# Side-chain replacements in a minibinder against phosphoribosyl-AMP cyclohydrolase

A surface made mostly of loops rich in glycine, serine and threonine offers few large side chains to grip, and its polar groups are costly to strip of water. Such a site on phosphoribosyl-AMP cyclohydrolase faced two helices of a 91-residue minibinder. Every structure and binding outcome described here was computed rather than measured.

Target sequence: MTAASGPAAASDPSCIRYDSRGLVPCVVQEWTTGEVLMLAYMNAESVRRTLETGTTWFFSRSRNEYWNKGATSGHFQKVRELRYDCDGDTLLAIVEQTGGACHTGDFTCFDGRWLSPPAGERPPFLARGSASAQPSVREK

Starting binder: HHHYHLDFDPEKYETEEDYAEWYEENHEELNLMVRDYFIAKRNGEKLTEKEQELLRAYSAATRSAYENDGEYDAEDLLEFLKVGQEVVDEQ

Each step was made on the parent, the best design up to that point, and compared with it. Residues belong to the binder unless labelled as the target's.

## The two helical faces

Step 1 combined I39→K in helix 1 with T62→I in helix 2. I39 had rested against target T32 and T33, and T62 against target H75, H103 and G105. The pair was computed to be unfavorable. No reliable complex emerged, perhaps because of charge at a packing position or added bulk at 62.

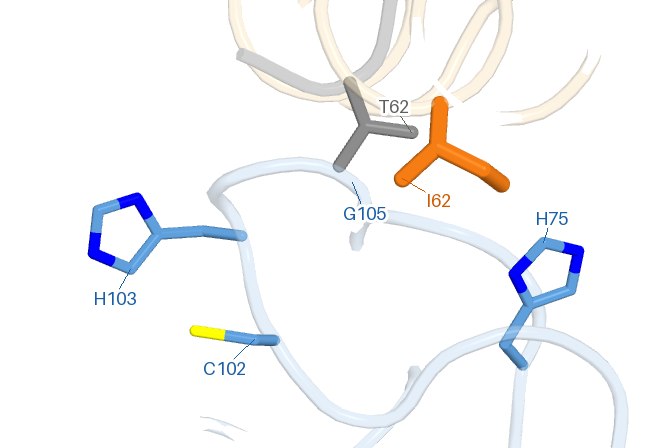
T62→I beside target H75, H103 and G105, with the old side chain gray, the new one orange and target residues blue. Each close-up shows one of several predicted models, with close polar atoms joined by dashes; only those that persist from model to model count as bonds in the text.

Step 2 made H27→Y and R42→F in helix 1. H27 had grazed target G74, while R42 lay against target F107 and formed salt bridges with target E35 and D111. The change was predicted to be damaging. The binder's placement became uncertain, plausibly because phenylalanine cannot pair with carboxylates, although H27→Y may have contributed.

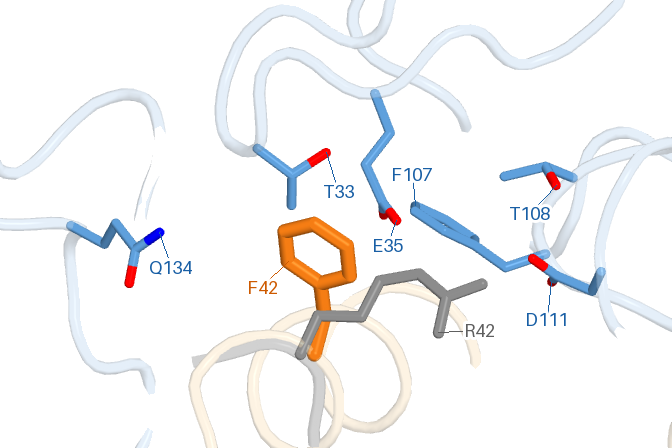
R42→F, overlaid on the parent's pose, near target E35, F107 and D111.

In step 3, V34→I altered a helix 1 contact with target G99. This was computed to be unfavorable, and no dependable arrangement was found. Space against the glycine may have been too tight for another carbon.

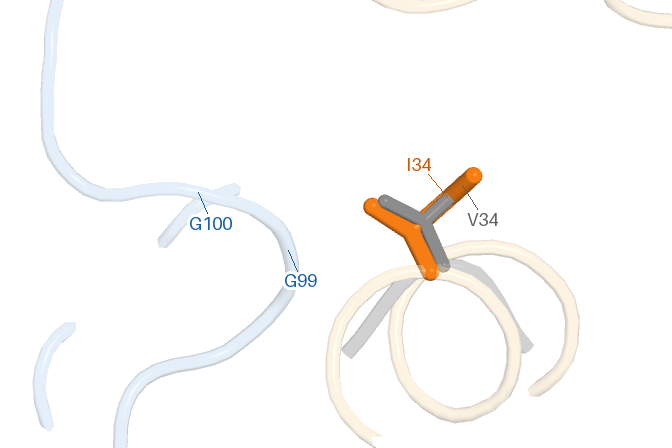
V34→I beside target G99 and G100.

Step 4 joined D36→W in helix 1 to Y58→T in helix 2. D36 had brushed target V137; Y58 lay against target H75 and G105 and hydrogen-bonded to target H75 and the target G100 backbone. The prediction was unfavorable, with the complex poorly defined. Threonine probably could not fill the ring's space, but its effect was not isolated.

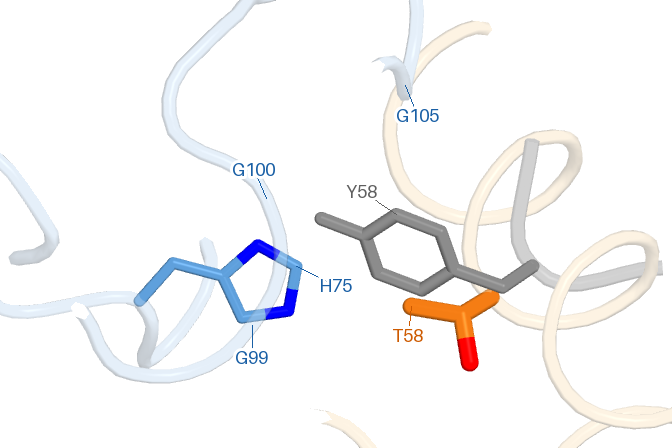
Y58→T among target H75, G99, G100 and G105.

Step 5, Y23→H, replaced a helix 1 tyrosine that hydrogen-bonded to the backbone of target S73. It was predicted to be damaging and left the binder without a clear position. The shorter histidine may have failed to reach that backbone.

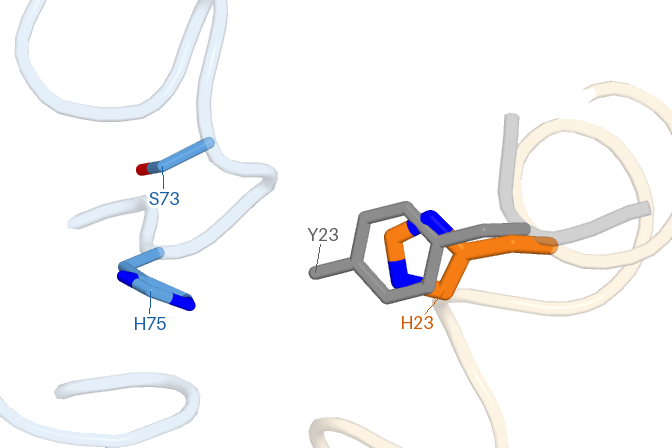
Y23→H, superimposed on the parent's pose, near target S73 and H75.

Step 6, Y58→F, removed the hydroxyl that had bonded to target H75 and G100. The replacement was computed to be favorable and was carried forward. F58 nestled against target H75, G99, G100 and G105, and H27 gained packing with target G74 and F76. The hydroxyl's bonds may not have repaid the cost of burying it.

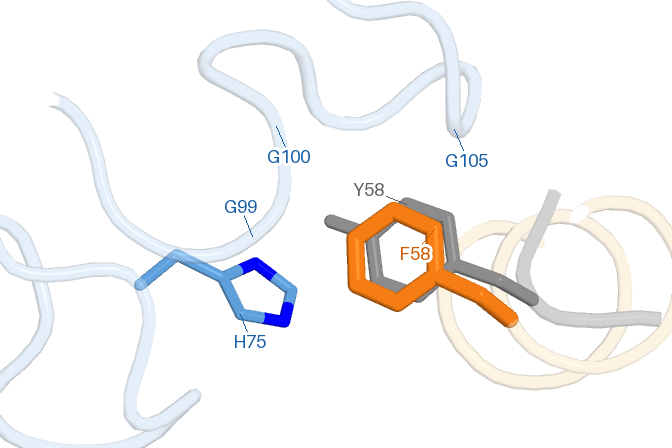
Y58→F among target H75, G99, G100 and G105.

## The connecting loop and helix 2

Step 7 paired K46→E, in the loop between the helices, with A65→H in helix 2. K46 had made a backbone hydrogen bond to target R138, and A65 had no lasting contact. The pair was predicted to be strongly advantageous, and both replacements entered the parent. E46 held no persistent contact, whereas H65 met target T72 and S73, hydrogen-bonding to the threonine's side chain and backbone. Binder Y72 also gained contact with target S73. The histidine's reach was the likelier cause, although it was not tested alone.

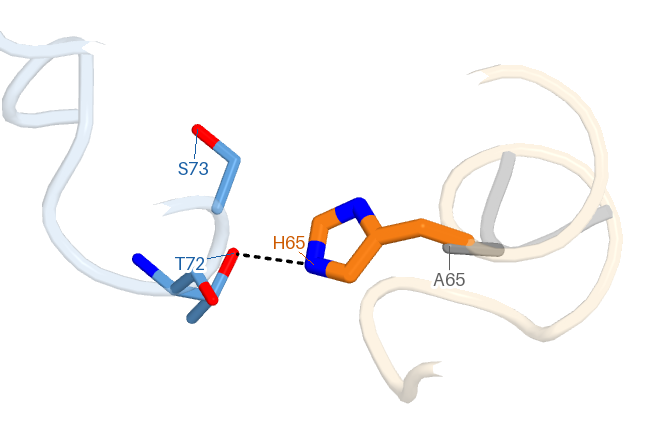
A65→H beside target T72 and S73.

Step 8 made S59→N and R63→M in helix 2, where the old residues had hydrogen-bonded to the backbone of target G105 and T104, respectively. This was computed to be highly unfavorable. N59 only skimmed the loop, and M63 touched target T104 without bonding. Losing those bonds probably outweighed a salt bridge gained between E45 and target R138.

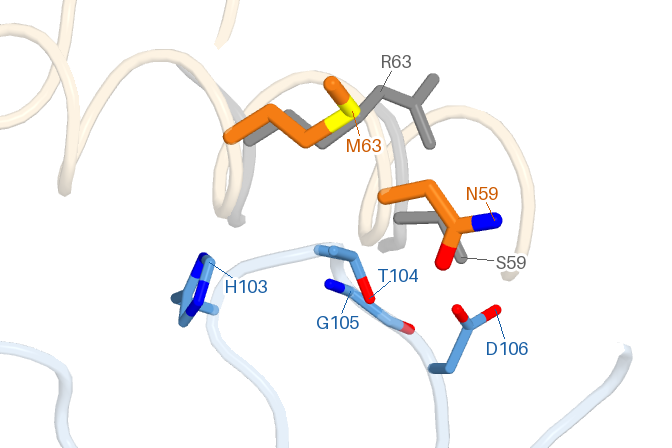
S59→N and R63→M along target H103 to D106.

## The central contacts and their polar flanks

Step 9 introduced F38→Y and I39→F in helix 1. Both old residues had touched target F107, with F38 also on target G99 and I39 on target T32 and T33. The pair was predicted to be severely damaging. No trustworthy complex resulted, and either replacement could have fitted poorly in this shared patch.

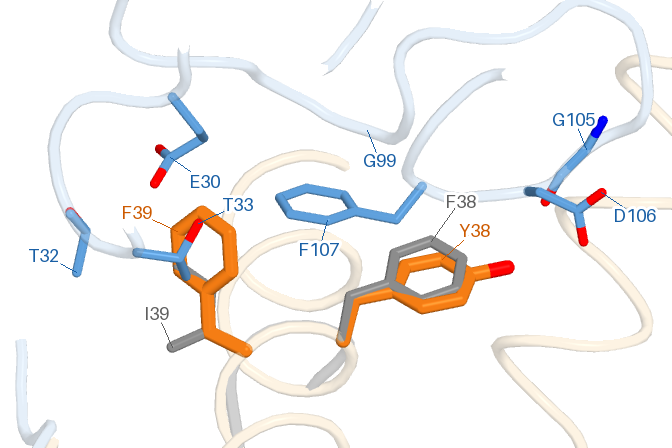
F38→Y and I39→F, overlaid on the parent's pose, near target T32, T33, G99 and F107.

Step 10, F58→I, exchanged the ring that covered target H75, G99, G100 and G105. The computed effect was strongly unfavorable, and the binding geometry was unresolved. Hydrophobicity alone seemed insufficient, as a branched chain cannot lie flat over glycine backbone the way a ring can.

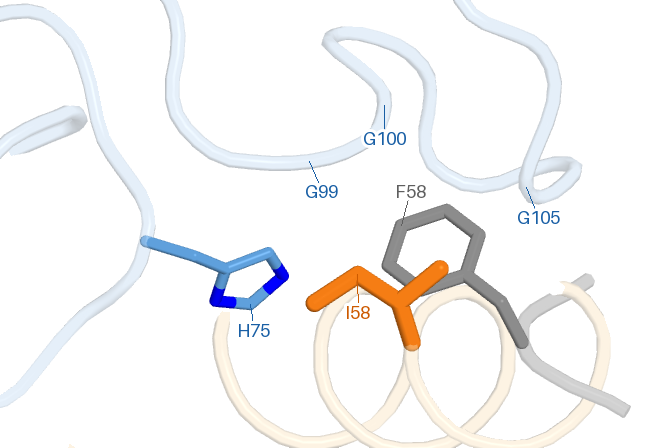
F58→I among target H75, G99, G100 and G105.

In step 11, Y23→N and S59→N replaced residues bonded to the backbone of target S73 and G105, respectively. Together they were predicted to be very damaging. The binder could not be placed reliably. Shortening residue 23 may again have broken its bond, though N59 could share the blame.

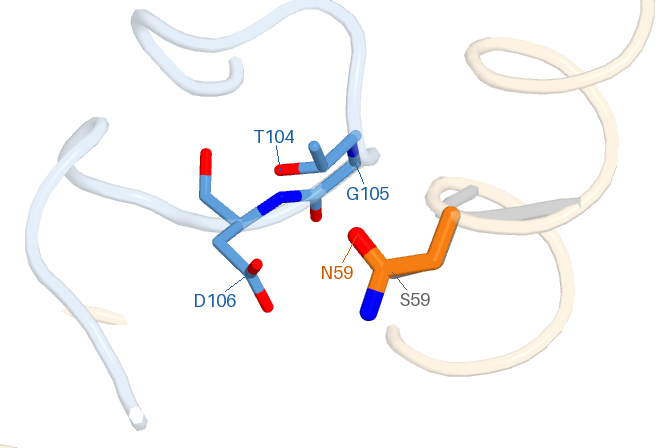
S59→N, superimposed on the parent's pose, beside target T104, G105 and D106.

Step 12 combined N31→Q and R42→V in helix 1. N31 had touched target T98 and bonded to the backbone of target G74 and G99; R42 bridged target E35 and D111. This was computed to be highly unfavorable, yielding no convincing complex. Valine cannot form salt bridges, and glutamine may have been too long for the asparagine's niche.

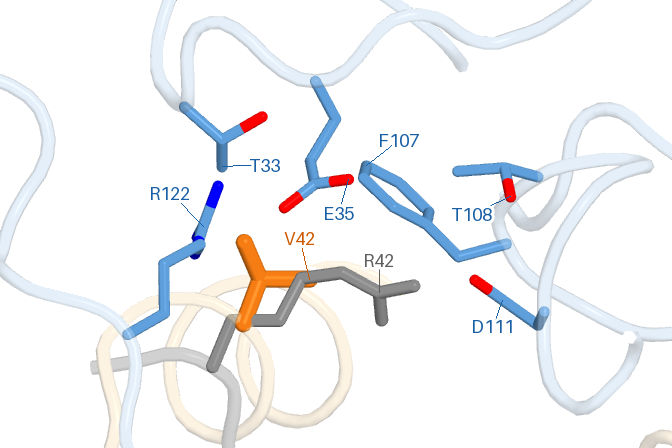
R42→V near target E35, F107 and D111.

Step 13 made F38→H and F58→D, changing the ring on target G99 and F107 and the ring between target H75 and the glycines. The prediction was strongly unfavorable. H38 kept only target F107, and D58 scarcely reached target H75 and G105. I39, H65 and Y72 lost interactions, despite gains elsewhere with target S136 to R138. A short, charged group in the ring's place at 58 was probably costly.

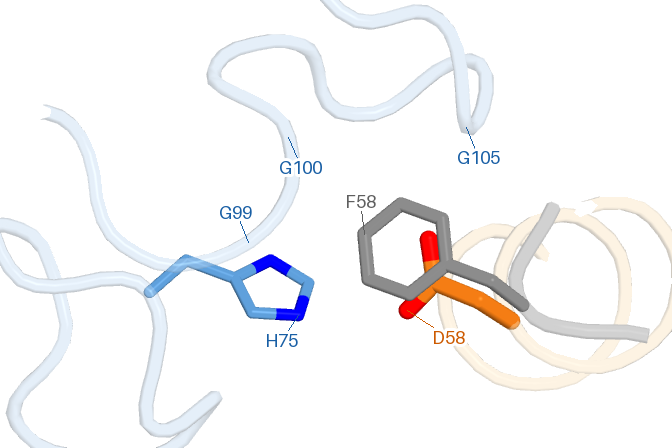
F58→D among target H75, G99, G100 and G105.

Step 14 paired F38→W, at the contact with target G99 and F107, with S59→K, at the backbone bond to target G105. The pair was predicted to be tolerated, with little net change, and the parent was kept. W38 touched only target F107, while K59 lay along target G105 and formed a salt bridge with target D106. R63 lost its bond to target T104, so gains and losses may have cancelled.

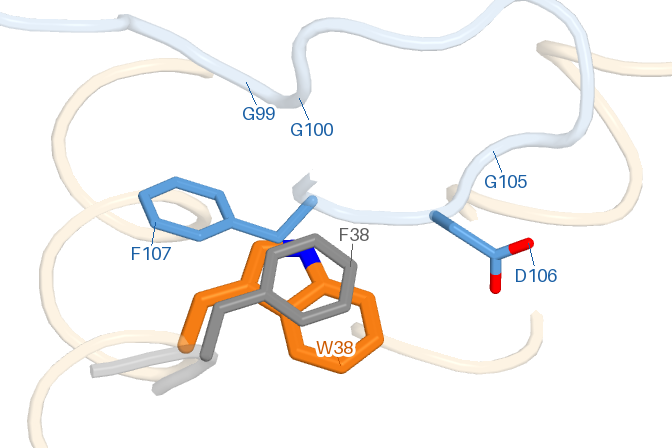
F38→W near target G99, G105 and F107.

Step 15, T62→M, lengthened the side chain seated among target H75, H103 and G105. It was computed to be very unfavorable, with no well-defined docking. As with isoleucine earlier, a larger nonpolar residue may have overfilled this recess.

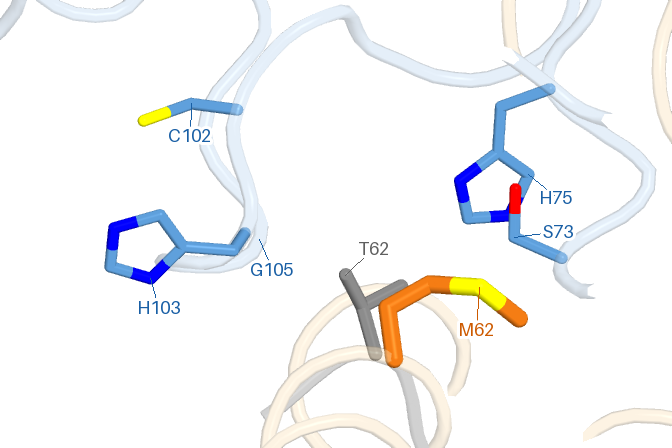
T62→M, overlaid on the parent's pose, among target H75, H103 and G105.

Step 16 made N31→S and I39→L. N31 had engaged target G74, T98 and G99, and I39 target T32, T33 and F107. The combination was predicted to be severely damaging and left the complex uncertain. Serine may have fallen short of target G74, or leucine's different branching may have spoiled the fit.

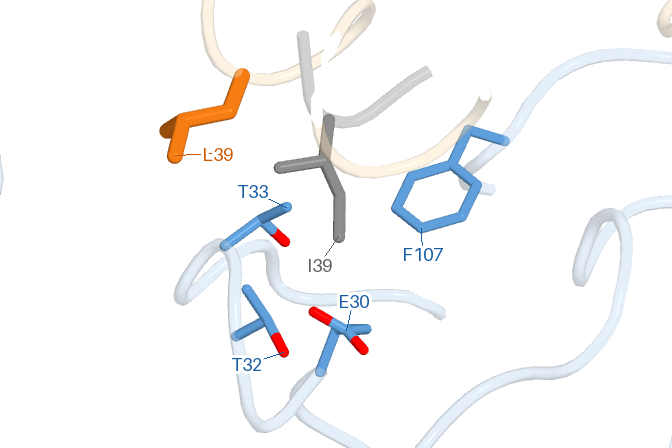
I39→L beside target T32, T33 and F107.

## The rim of the interface

Step 17 combined E24→K, at a helix 1 position with no regular target partner, and S59→K, at the serine bonded to target G105. The pair was computed to be favorable and became the parent. K24 remained unengaged, while K59 again touched target G105 and paired with target D106. That salt bridge was a plausible cause, though a longer-range effect of the charge reversal at 24 could not be excluded.

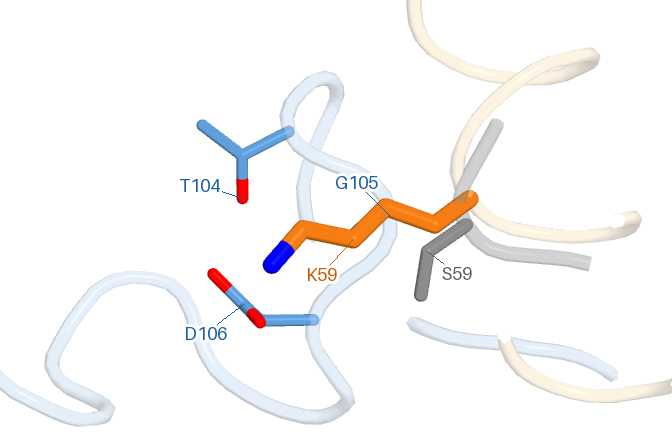
S59→K beside target T104, G105 and D106.

Step 18, Y23→P, replaced the tyrosine that lay against and bonded to target S73. This was predicted to be highly damaging. P23 made no sustained contact, H27 lost target G74 and F76, and R35 lost target T98. Besides removing the tyrosine's bond, proline may have distorted helix 1.

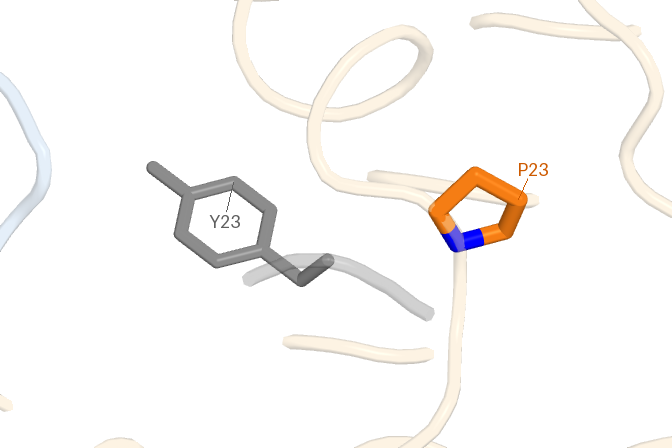
Y23→P, with the parent laid onto the new pose and no target residue near enough to draw.

Step 19, L47→M, changed a loop residue in marginal contact with target R138. It was computed to be strongly unfavorable. M47 had no stable target partner, and R63 lost its bond to the target T104 backbone. These small changes did not explain so large an effect.

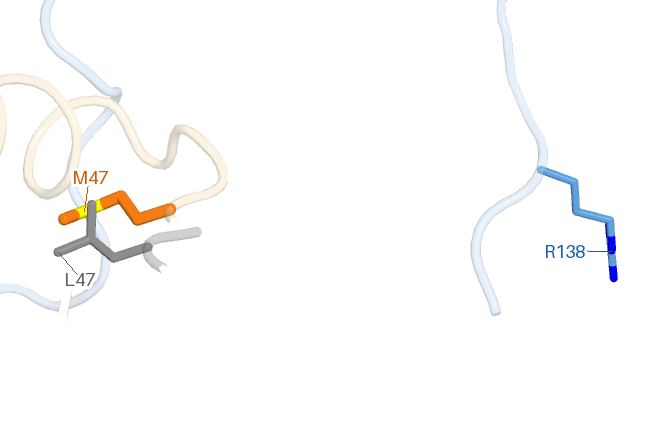
L47→M near target R138.

## The whole interface

The best design came from step 17 and carried E24→K, K46→E, Y58→F, S59→K and A65→H. It was computed to be far more favorable than the start, and its interface was predicted with confidence.

Final binder: HHHYHLDFDPEKYETEEDYAEWYKENHEELNLMVRDYFIAKRNGEELTEKEQELLRAFKAATRSHYENDGEYDAEDLLEFLKVGQEVVDEQ

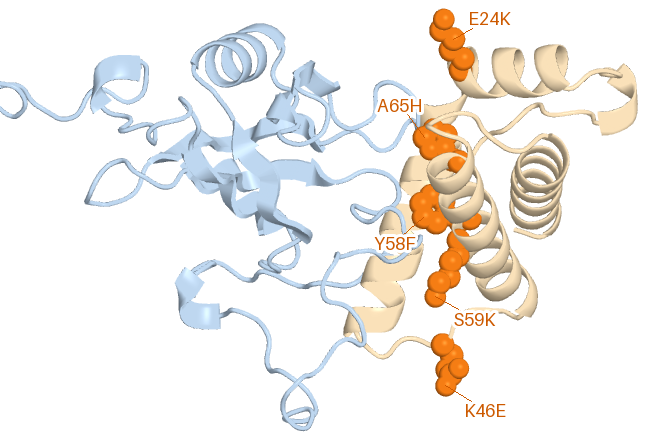
The final complex, with the target pale blue, the binder pale orange and side chains that differ from the start as orange spheres.

The predictions favored a close fit to the target's glycine-rich loops: phenylalanine at 58, compact valine and threonine at 34 and 62, and tyrosine at 23 to reach the backbone of target S73. Paired replacements supported, less directly, asparagine at 31, a large hydrophobic ring at 38, isoleucine at 39 and histidine at 65 beside target T72. They also favored positive charge opposite the target's carboxylates, with arginine at 42 for target E35 and D111 and lysine at 59 for target D106. R35, paired with target E30, went untested. The predictions argued against added bulk at 34 or 62, losing the ring at 58, shorter residues or proline at 23, and methionine at 47.